# Mutating a minibinder against a MerR family regulator

The target is a MerR family transcriptional regulator from Fastidiosibacteraceae.

Target sequence: MAEMIVSGDYISIIELSEMLCVPQTIIIEWIEHDVVSAKIQADSYYVAAYDIARAKSAMRLMRDLDVNSSAISIILSLREKIKSLEAILPANLH

Starting binder: ESEEEIEERLLRILSLFARAKSAEELEEIFRRIMSLARRNDLDEIFHRFFKEDEEARRLLERLVERRRESRDPEERRVIRRFFFFVLAIIA

The predicted pose of the binder on its target:
Amino acid sequence: MAEMIVSGDYISIIELSEMLCVPQTIIIEWIEHDVVSAKIQADSYYVAAYDIARAKSAMRLMRDLDVNSSAISIILSLREKIKSLEAILPANLH
Amino acid sequence: ESEEEIEERLLRILSLFARAKSAEELEEIFRRIMSLARRNDLDEIFHRFFKEDEEARRLLERLVERRRESRDPEERRVIRRFFFFVLAIIA
């Protein structure tokens, strides 16, 4: 439900910082390392709704595993690649 | 405070949010919900509440309708921000 309602929408990094309790400086670092994508509008950064799950995952990785943003980017990219490869394998063969 | 008492408090606060009379009241109550969510020991309760509770779902549906029908830009912005918060909780 929430995903549908904000689908195609954006939230500022100020608001995202408040929601995740993560400093804005860290979210900017995530943007710089392609952990999340952002657009710039009126000199502010905005993150798409579809990247909220990635931001939540990044926060958990940083908090629980104490990995830096470069490592987070690699971890998340590898997880997406594994998921993509799994989608071609047994689930497709039914 | 027991898990059941916390869930009852969440339901009461969300009900107040869904019935708020102004953008200012919506903002005030939203900040109370966010403040409660900052407690680390409540993470799983919040996740389950917003993802699975039937009465919470009905209140969220009421908020969807309210945002759709509202002509107050500030009210619509607060409710929009609240749905981003719910997305972050259940992600």
């Amino acid at each position: 439900m929430a995903e549908m309602i904000v689908s195609g929408d954006y939230i500022s990094i100020i608001e995202l910082s408040e929601m995740l309790c993560v400093p804005q400086t860290i979210i900017i670092e995530w943007i710089e390392h392609d952990v999340v994508s952002a657009k710039i509008q009126a000199d502010s950064y905005y993150v798409a709704a579809y990247d909220i799950a990635r931001a939540k995952s990044a926060m958990r990785l940083m908090r629980d595993l104490d990995v830096n943003s470069s490592a987070i980017s690699i971890i998340l990219s590898l997880r997406e690649k594994i998921k993509s490869l799994e989608a071609i394998l047994p689930a497709n063969l039914h | 405070e027991s898990e059941e008492e916390i869930e009852e408090r969440l339901l009461r606060i969300l009900s107040l949010f869904a019935r708020a009379k102004s953008a200012e009241e919506l903002e005030e109550i939203f900040r109370r919900i966010m403040s409660l969510a900052r407690r680390n020991d409540l993470d799983e309760i919040f996740h389950r509440f917003f993802k699975e509770d039937e009465e919470a779902r009905r209140l969220l549906e009421r908020l969807v309708e309210r945002r759709r029908e509202s002509r107050d830009p500030e009210e619509r912005r607060v409710i929009r921000r609240f749905f981003f918060f719910v997305l972050a909780i259940i992600a």

Every structure and effect on binding below comes from computation, not experiment.

## 1. Leu87Pro

The binder's Leu87, in helix 5, rests against target Glu3, Ala49 and Ile52. Per the model, Leu87Pro probably lowers affinity sharply, so the starting design stays. No reliable complex emerges. Proline likely does double damage, removing a hydrophobic contact and disrupting the helix.

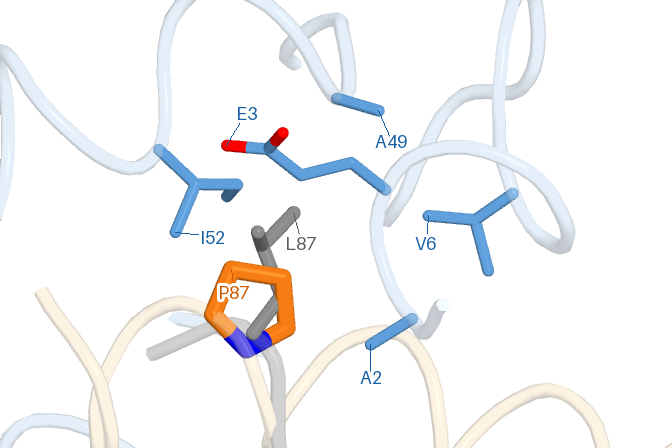
Leu87Pro overlaid on the earlier design's pose, with the old side chain gray, the new one orange, and target Ala2, Glu3, Val6, Ala49 and Ile52 blue. Throughout, dashed lines are the polar contacts of just the one model drawn; the description keeps to bonds found in a majority of the models.

## 2. Ala91Ser

Ala91, the binder's last residue, touches target Ala53 and Lys56, and its backbone hydrogen-bonds to target Arg60. Honestly, the Ala91Ser mutant looks like an improvement in the prediction, and it is carried forward. Serine keeps the same contacts, so they don't explain the gain. A small polar residue may simply suit the chain end.

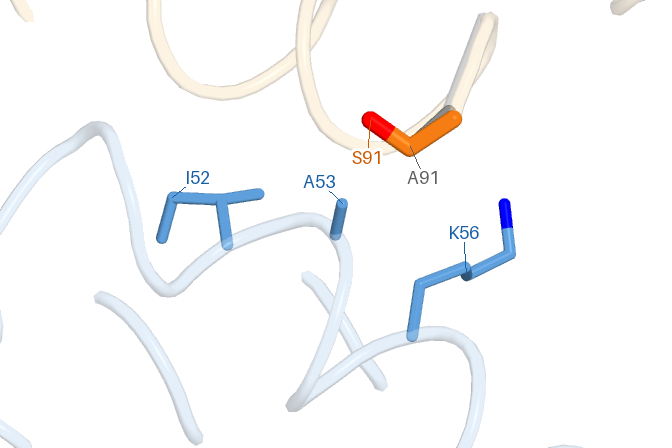
Ala91Ser beside target Ile52, Ala53 and Lys56.

## 3. Phe82Leu

Phe82 sits in binder helix 5 and makes no consistent contact with the target. Phe82Leu is predicted to impair binding severely and is dropped. The model cannot settle on a binding mode. No lost target contact accounts for this, though the ring may support the binder's own fold.

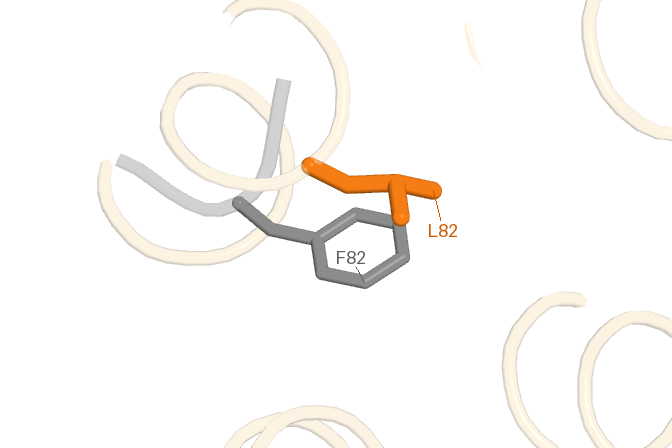
Phe82Leu, with no target residue near enough to draw.

## 4. Arg38Gln + Leu87Gln

Arg38, in binder helix 2, touches target Cys21, while Leu87 meets target Glu3, Ala49 and Ile52. This variant is predicted to bind far more weakly than the best design so far and is discarded. Its placement on the target is uncertain. A polar amide in leucine's largely nonpolar site is a plausible cause, but this pair alone cannot assign blame.

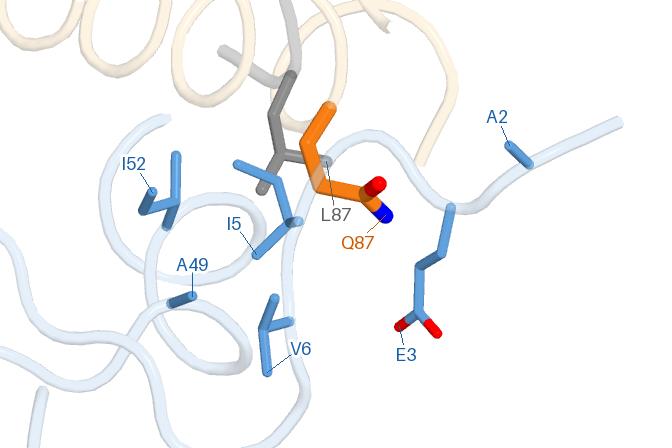
Leu87Gln with target Ala2, Glu3, Ile5, Val6, Ala49 and Ile52.

## 5. Ala88Gln + Ile89Asp

In binder helix 5, the Ala88 backbone hydrogen-bonds to target Lys56, which Ile89 only grazes. Under Ala88Gln + Ile89Asp, the interface is expected to become much weaker, so neither is kept. There is no dependable pose to inspect. Glutamine may fit poorly against the nearby hydrophobic surface, and aspartate may destabilize the helix.

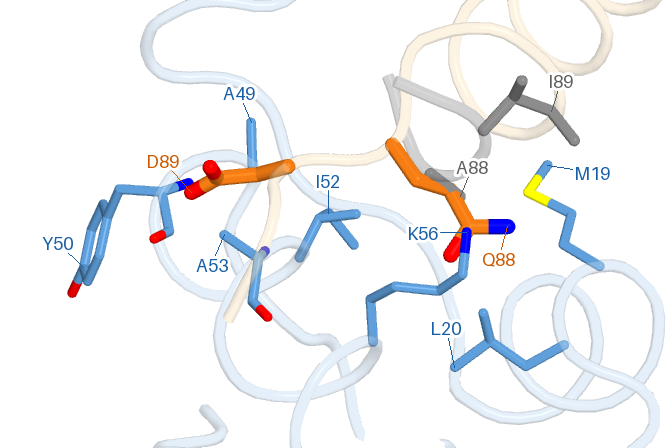
Ala88Gln + Ile89Asp overlaid on the earlier design's pose, near target Met19, Leu20, Ile52 and Lys56.

## 6. Arg57Lys

Arg57, in binder helix 4, just brushes target Met1. Per the model, Arg57Lys probably leaves affinity about the same, and arginine stays. Lysine makes no lasting target contact, which suggests that this peripheral position contributes little.

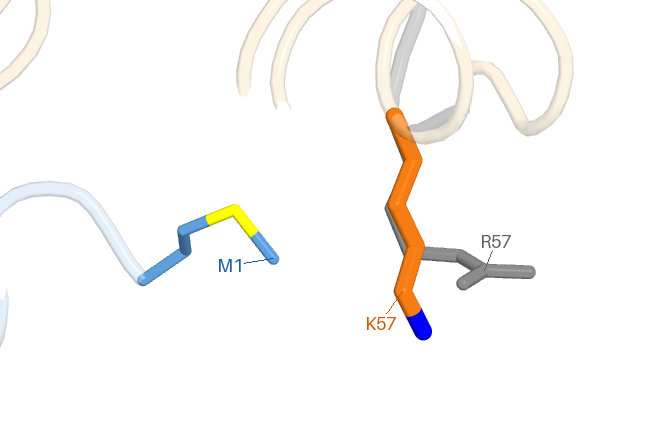
Arg57Lys near target Met1.

## 7. Leu87Met

This mutation again replaces the binder leucine lying against target Glu3, Ala49 and Ile52. The Leu87Met mutant looks like a big step backward in the model and is dropped. Methionine touches target Ala2, Glu3 and Val6 but loses Ala49 and Ile52. Hydrophobicity alone seems insufficient: leucine's branched shape probably bridges the two target helices better.

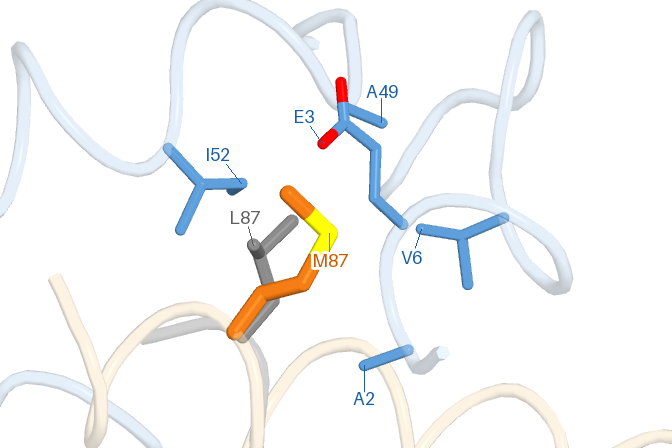
Leu87Met among target Ala2, Glu3, Val6, Ala49 and Ile52.

## 8. Glu61Ala + Phe83Arg

Glu61, in binder helix 4, contacts target Met1, and Phe83, in helix 5, covers target Ala2 and Ile5. Together these mutations probably impair binding badly, by the calculation, and both are rejected. The binder finds no convincing position. Putting a charge against nonpolar residues may be the problem, although the two effects aren't separated.

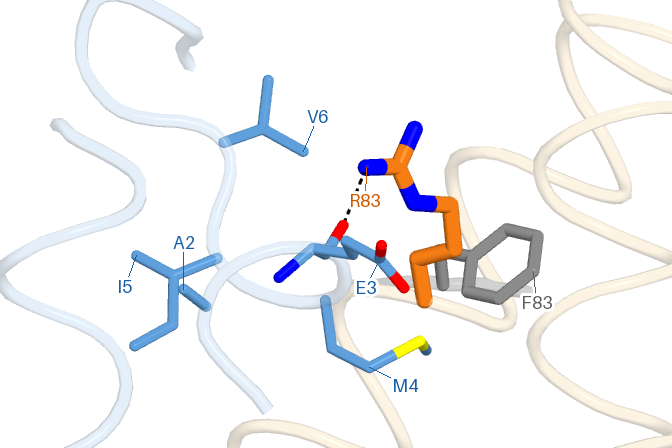
Phe83Arg beside target Ala2 through Val6.

## 9. Phe83Thr

Here the binder's ring over target Ala2 and Ile5 is replaced on its own. The Phe83Thr variant is a much weaker predicted binder than the best design so far, so phenylalanine stays.

Threonine holds only target Ile5, and the surrounding contacts shift. Binder Val64 moves from target Ile5 to Met4, while binder Glu61 and Arg81 lose their packing against target Met1 and Glu15, respectively. A new salt bridge from binder Arg67 to target Asp9 doesn't compensate. The large ring likely helps seat the target's N-terminal helix.

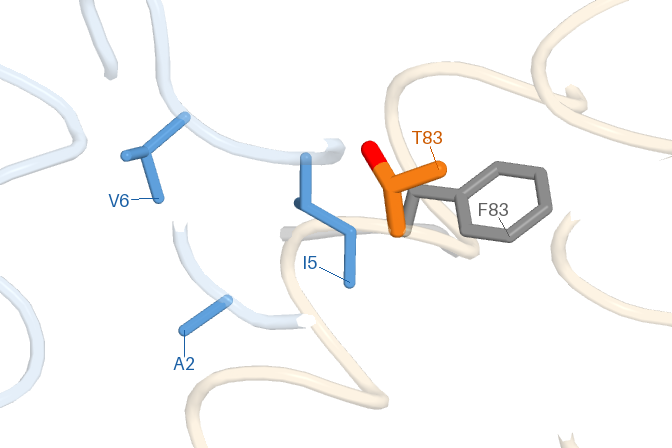
Phe83Thr with target Ala2, Ile5 and Val6.

## 10. Ala88His

Binder Ala88 engages target Lys56 through a backbone hydrogen bond. Under Ala88His, the modelled interface becomes far weaker, and the mutation is dropped. No trustworthy complex is predicted. Histidine's rigid, polar ring may be a poor match for the hydrophobic surface around target Leu20 and Ile52.

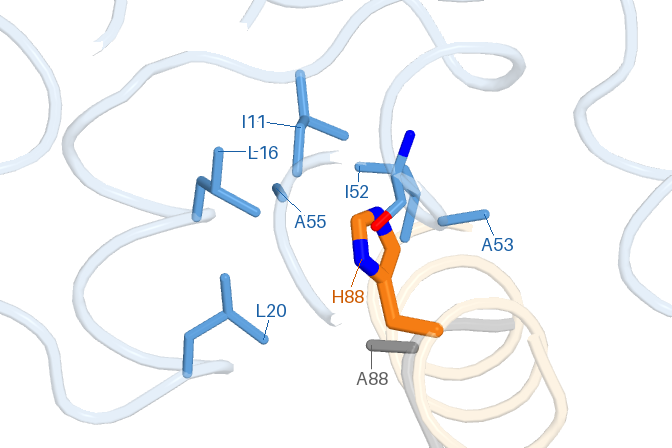
Ala88His overlaid on the earlier design's pose, near target Ile11, Leu16, Leu20 and Ile52.

## 11. Arg38Tyr + Phe84Tyr

Binder Arg38 touches target Cys21. Phe84, in helix 5, nestles among target Val6, Asp9, Tyr10, Ile11, Met19, Ala49 and Ile52. Per the model, Arg38Tyr + Phe84Tyr probably lowers affinity greatly, and neither is retained. The binding geometry is unresolved. Burying a hydroxyl in that mostly hydrophobic pocket could be costly, but Arg38Tyr may also contribute.

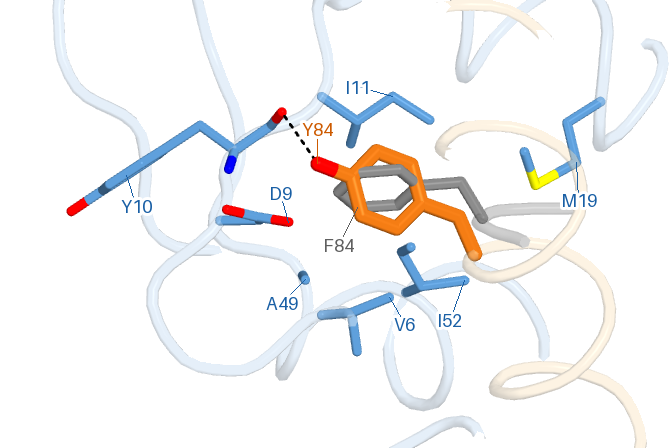
Phe84Tyr among target Val6, Asp9, Tyr10, Ile11, Met19, Ala49 and Ile52.

## 12. Arg80Lys + Ala88Ile

Arg80, in binder helix 5, forms a salt bridge with target Asp9 and hydrogen-bonds to the backbone of target Tyr10. Ala88 has its backbone bond to target Lys56. Honestly, this mutant looks like a predicted improvement, and both mutations join Ala91Ser in the best design so far.

Lys80 keeps the Tyr10 bond and lies against Asp9 without the salt bridge. Ile88 keeps the Lys56 bond and adds contacts with target Met19, Leu20 and Ile52. Elsewhere, binder Arg67 forms a salt bridge with target Asp9, binder Arg81 reaches target Met19, and binder Leu87 replaces Phe83 against target Ala2.

Isoleucine plausibly fills a hydrophobic patch that alanine is too short to reach and that polar histidine or glutamine suits poorly. Still, neither mutation is tested alone, so the credit belongs to the pair.

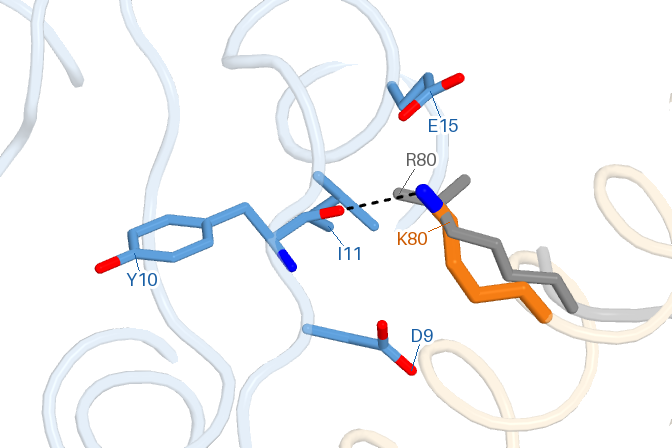
Arg80Lys with target Asp9, Tyr10, Ile11 and Glu15.

## 13. Val86Pro

Val86, in binder helix 5, leans on target Ala2. Val86Pro is expected to impair binding heavily and is discarded. The model offers no credible docking. As at position 87, proline probably distorts the main binding helix, since it cannot donate a backbone hydrogen bond.

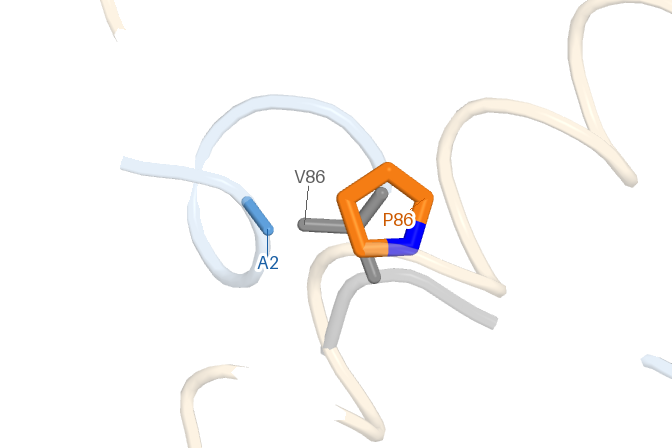
Val86Pro overlaid on the earlier design's pose, beside target Ala2.

## 14. Glu28Gly + Arg77Glu

Neither Glu28, in binder helix 2, nor Arg77, in helix 5, touches the target consistently. In predicted binding, this variant is about level with the best design so far, and it isn't adopted. Gly28 remains out of contact, while Glu77 brings a negative charge near target Glu15. Any repulsion seems minor, perhaps because water screens it at the interface's edge.

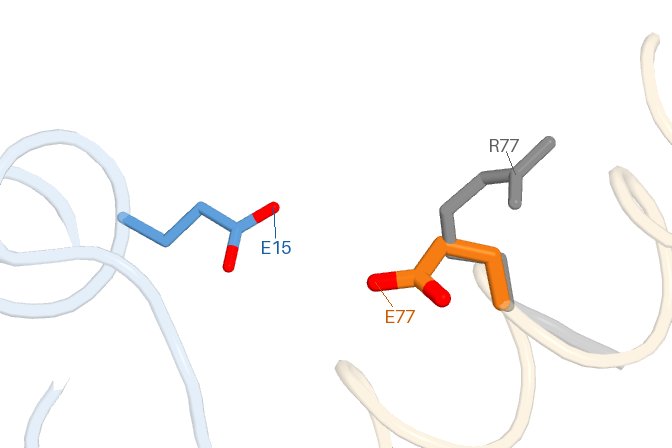
Arg77Glu near target Glu15.

## 15. Leu87Gln

Binder Leu87 now contacts target Ala2, Glu3, Ala49 and Ile52. Under Leu87Gln alone, the interface is predicted to weaken, so leucine stays.

Glutamine retains only Ile52. Binder Leu60, Val64 and Phe83 pick up target Met4, but binder Val64, Arg81 and Phe84 lose target Ile5, Met19 and Val6, respectively. The amide apparently cannot hold this nonpolar site together, which may partly explain variant 4.

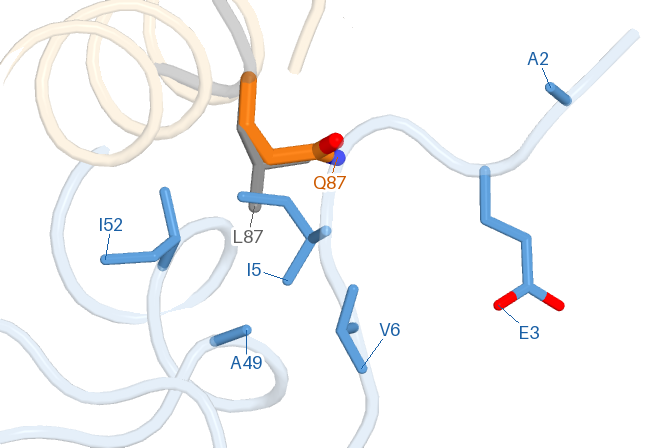
Leu87Gln among target Ala2, Glu3, Ile5, Val6, Ala49 and Ile52.

## 16. Arg38Gln + Val64Ala

Binder Arg38 touches target Cys21 and now hydrogen-bonds to the backbone of target Glu18. Val64, in helix 4, meets target Ile5. Per the model, Arg38Gln + Val64Ala probably does little to affinity, and neither is carried forward.

Gln38 loses the hydrogen bond, but both new residues keep their packing partners. Binder Arg67 gains a hydrogen bond to the backbone of target Ile5, and target Ala2 passes from binder Leu87 to Phe83. Both positions seem tolerant, which further points to Leu87Gln in variant 4.

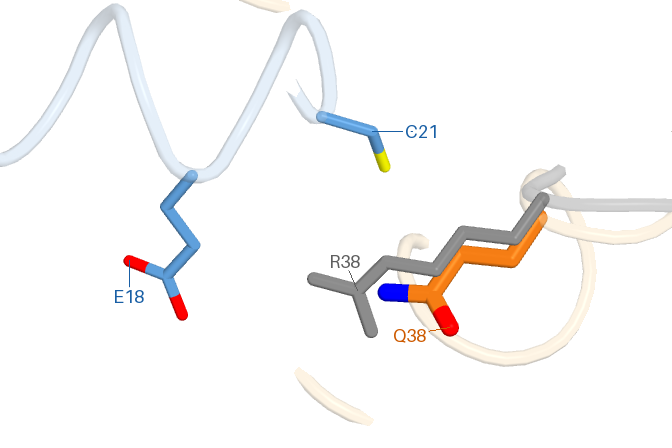
Arg38Gln beside target Glu18 and Cys21.

## The best design and what the target wants

The best design comes from variant 12 and carries Arg80Lys + Ala88Ile + Ala91Ser. It is predicted to bind far better than the starting binder, with a confidently modelled interface.

Final sequence: ESEEEIEERLLRILSLFARAKSAEELEEIFRRIMSLARRNDLDEIFHRFFKEDEEARRLLERLVERRRESRDPEERRVIKRFFFFVLIIIS

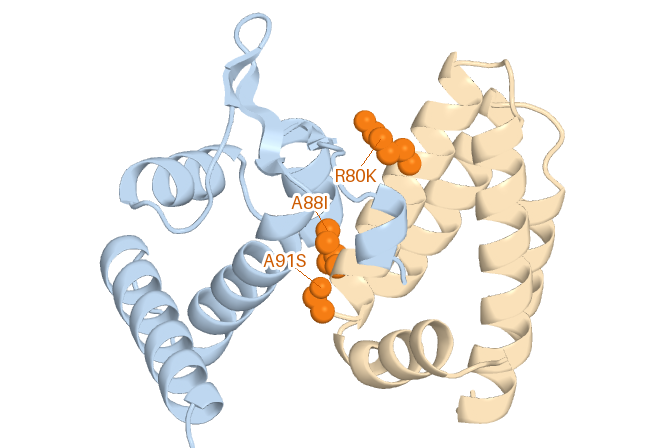
The final complex, with the target pale blue, the binder pale orange, and the Arg80Lys, Ala88Ile and Ala91Ser side chains as orange spheres.

The predictions favor an intact binder helix 5 with closely fitting hydrophobic side chains. Phe84 occupies the pocket lined by target Val6, Ile11, Met19, Ala49 and Ile52. Leucine at 87 links the target's N-terminal helix to its Ala49 and Ile52, and a large ring at 83 covers target Ile5. Isoleucine at 88, favored together with Lys80, extends the packing to target Leu20.

Polar contacts surround this core. Binder Arg31, Arg67 and Arg81 pair with target Glu18, Asp9 and Glu15, respectively. Binder Lys80 bonds to the backbone of target Tyr10, and serine is preferred to alanine at the binder's end. Binder positions 28, 38, 57, 64 and 77 each accept a substitution with little predicted effect, mostly tested in pairs.

The predictions argue against proline in helix 5, methionine or glutamine at 87, threonine at 83 and histidine at 88. Arginine at 83, tyrosine at 84, glutamine at 88 and aspartate at 89 are suspect, though seen only in double mutants. They also favor keeping Phe82, which seems to matter even without a consistent contact with the target.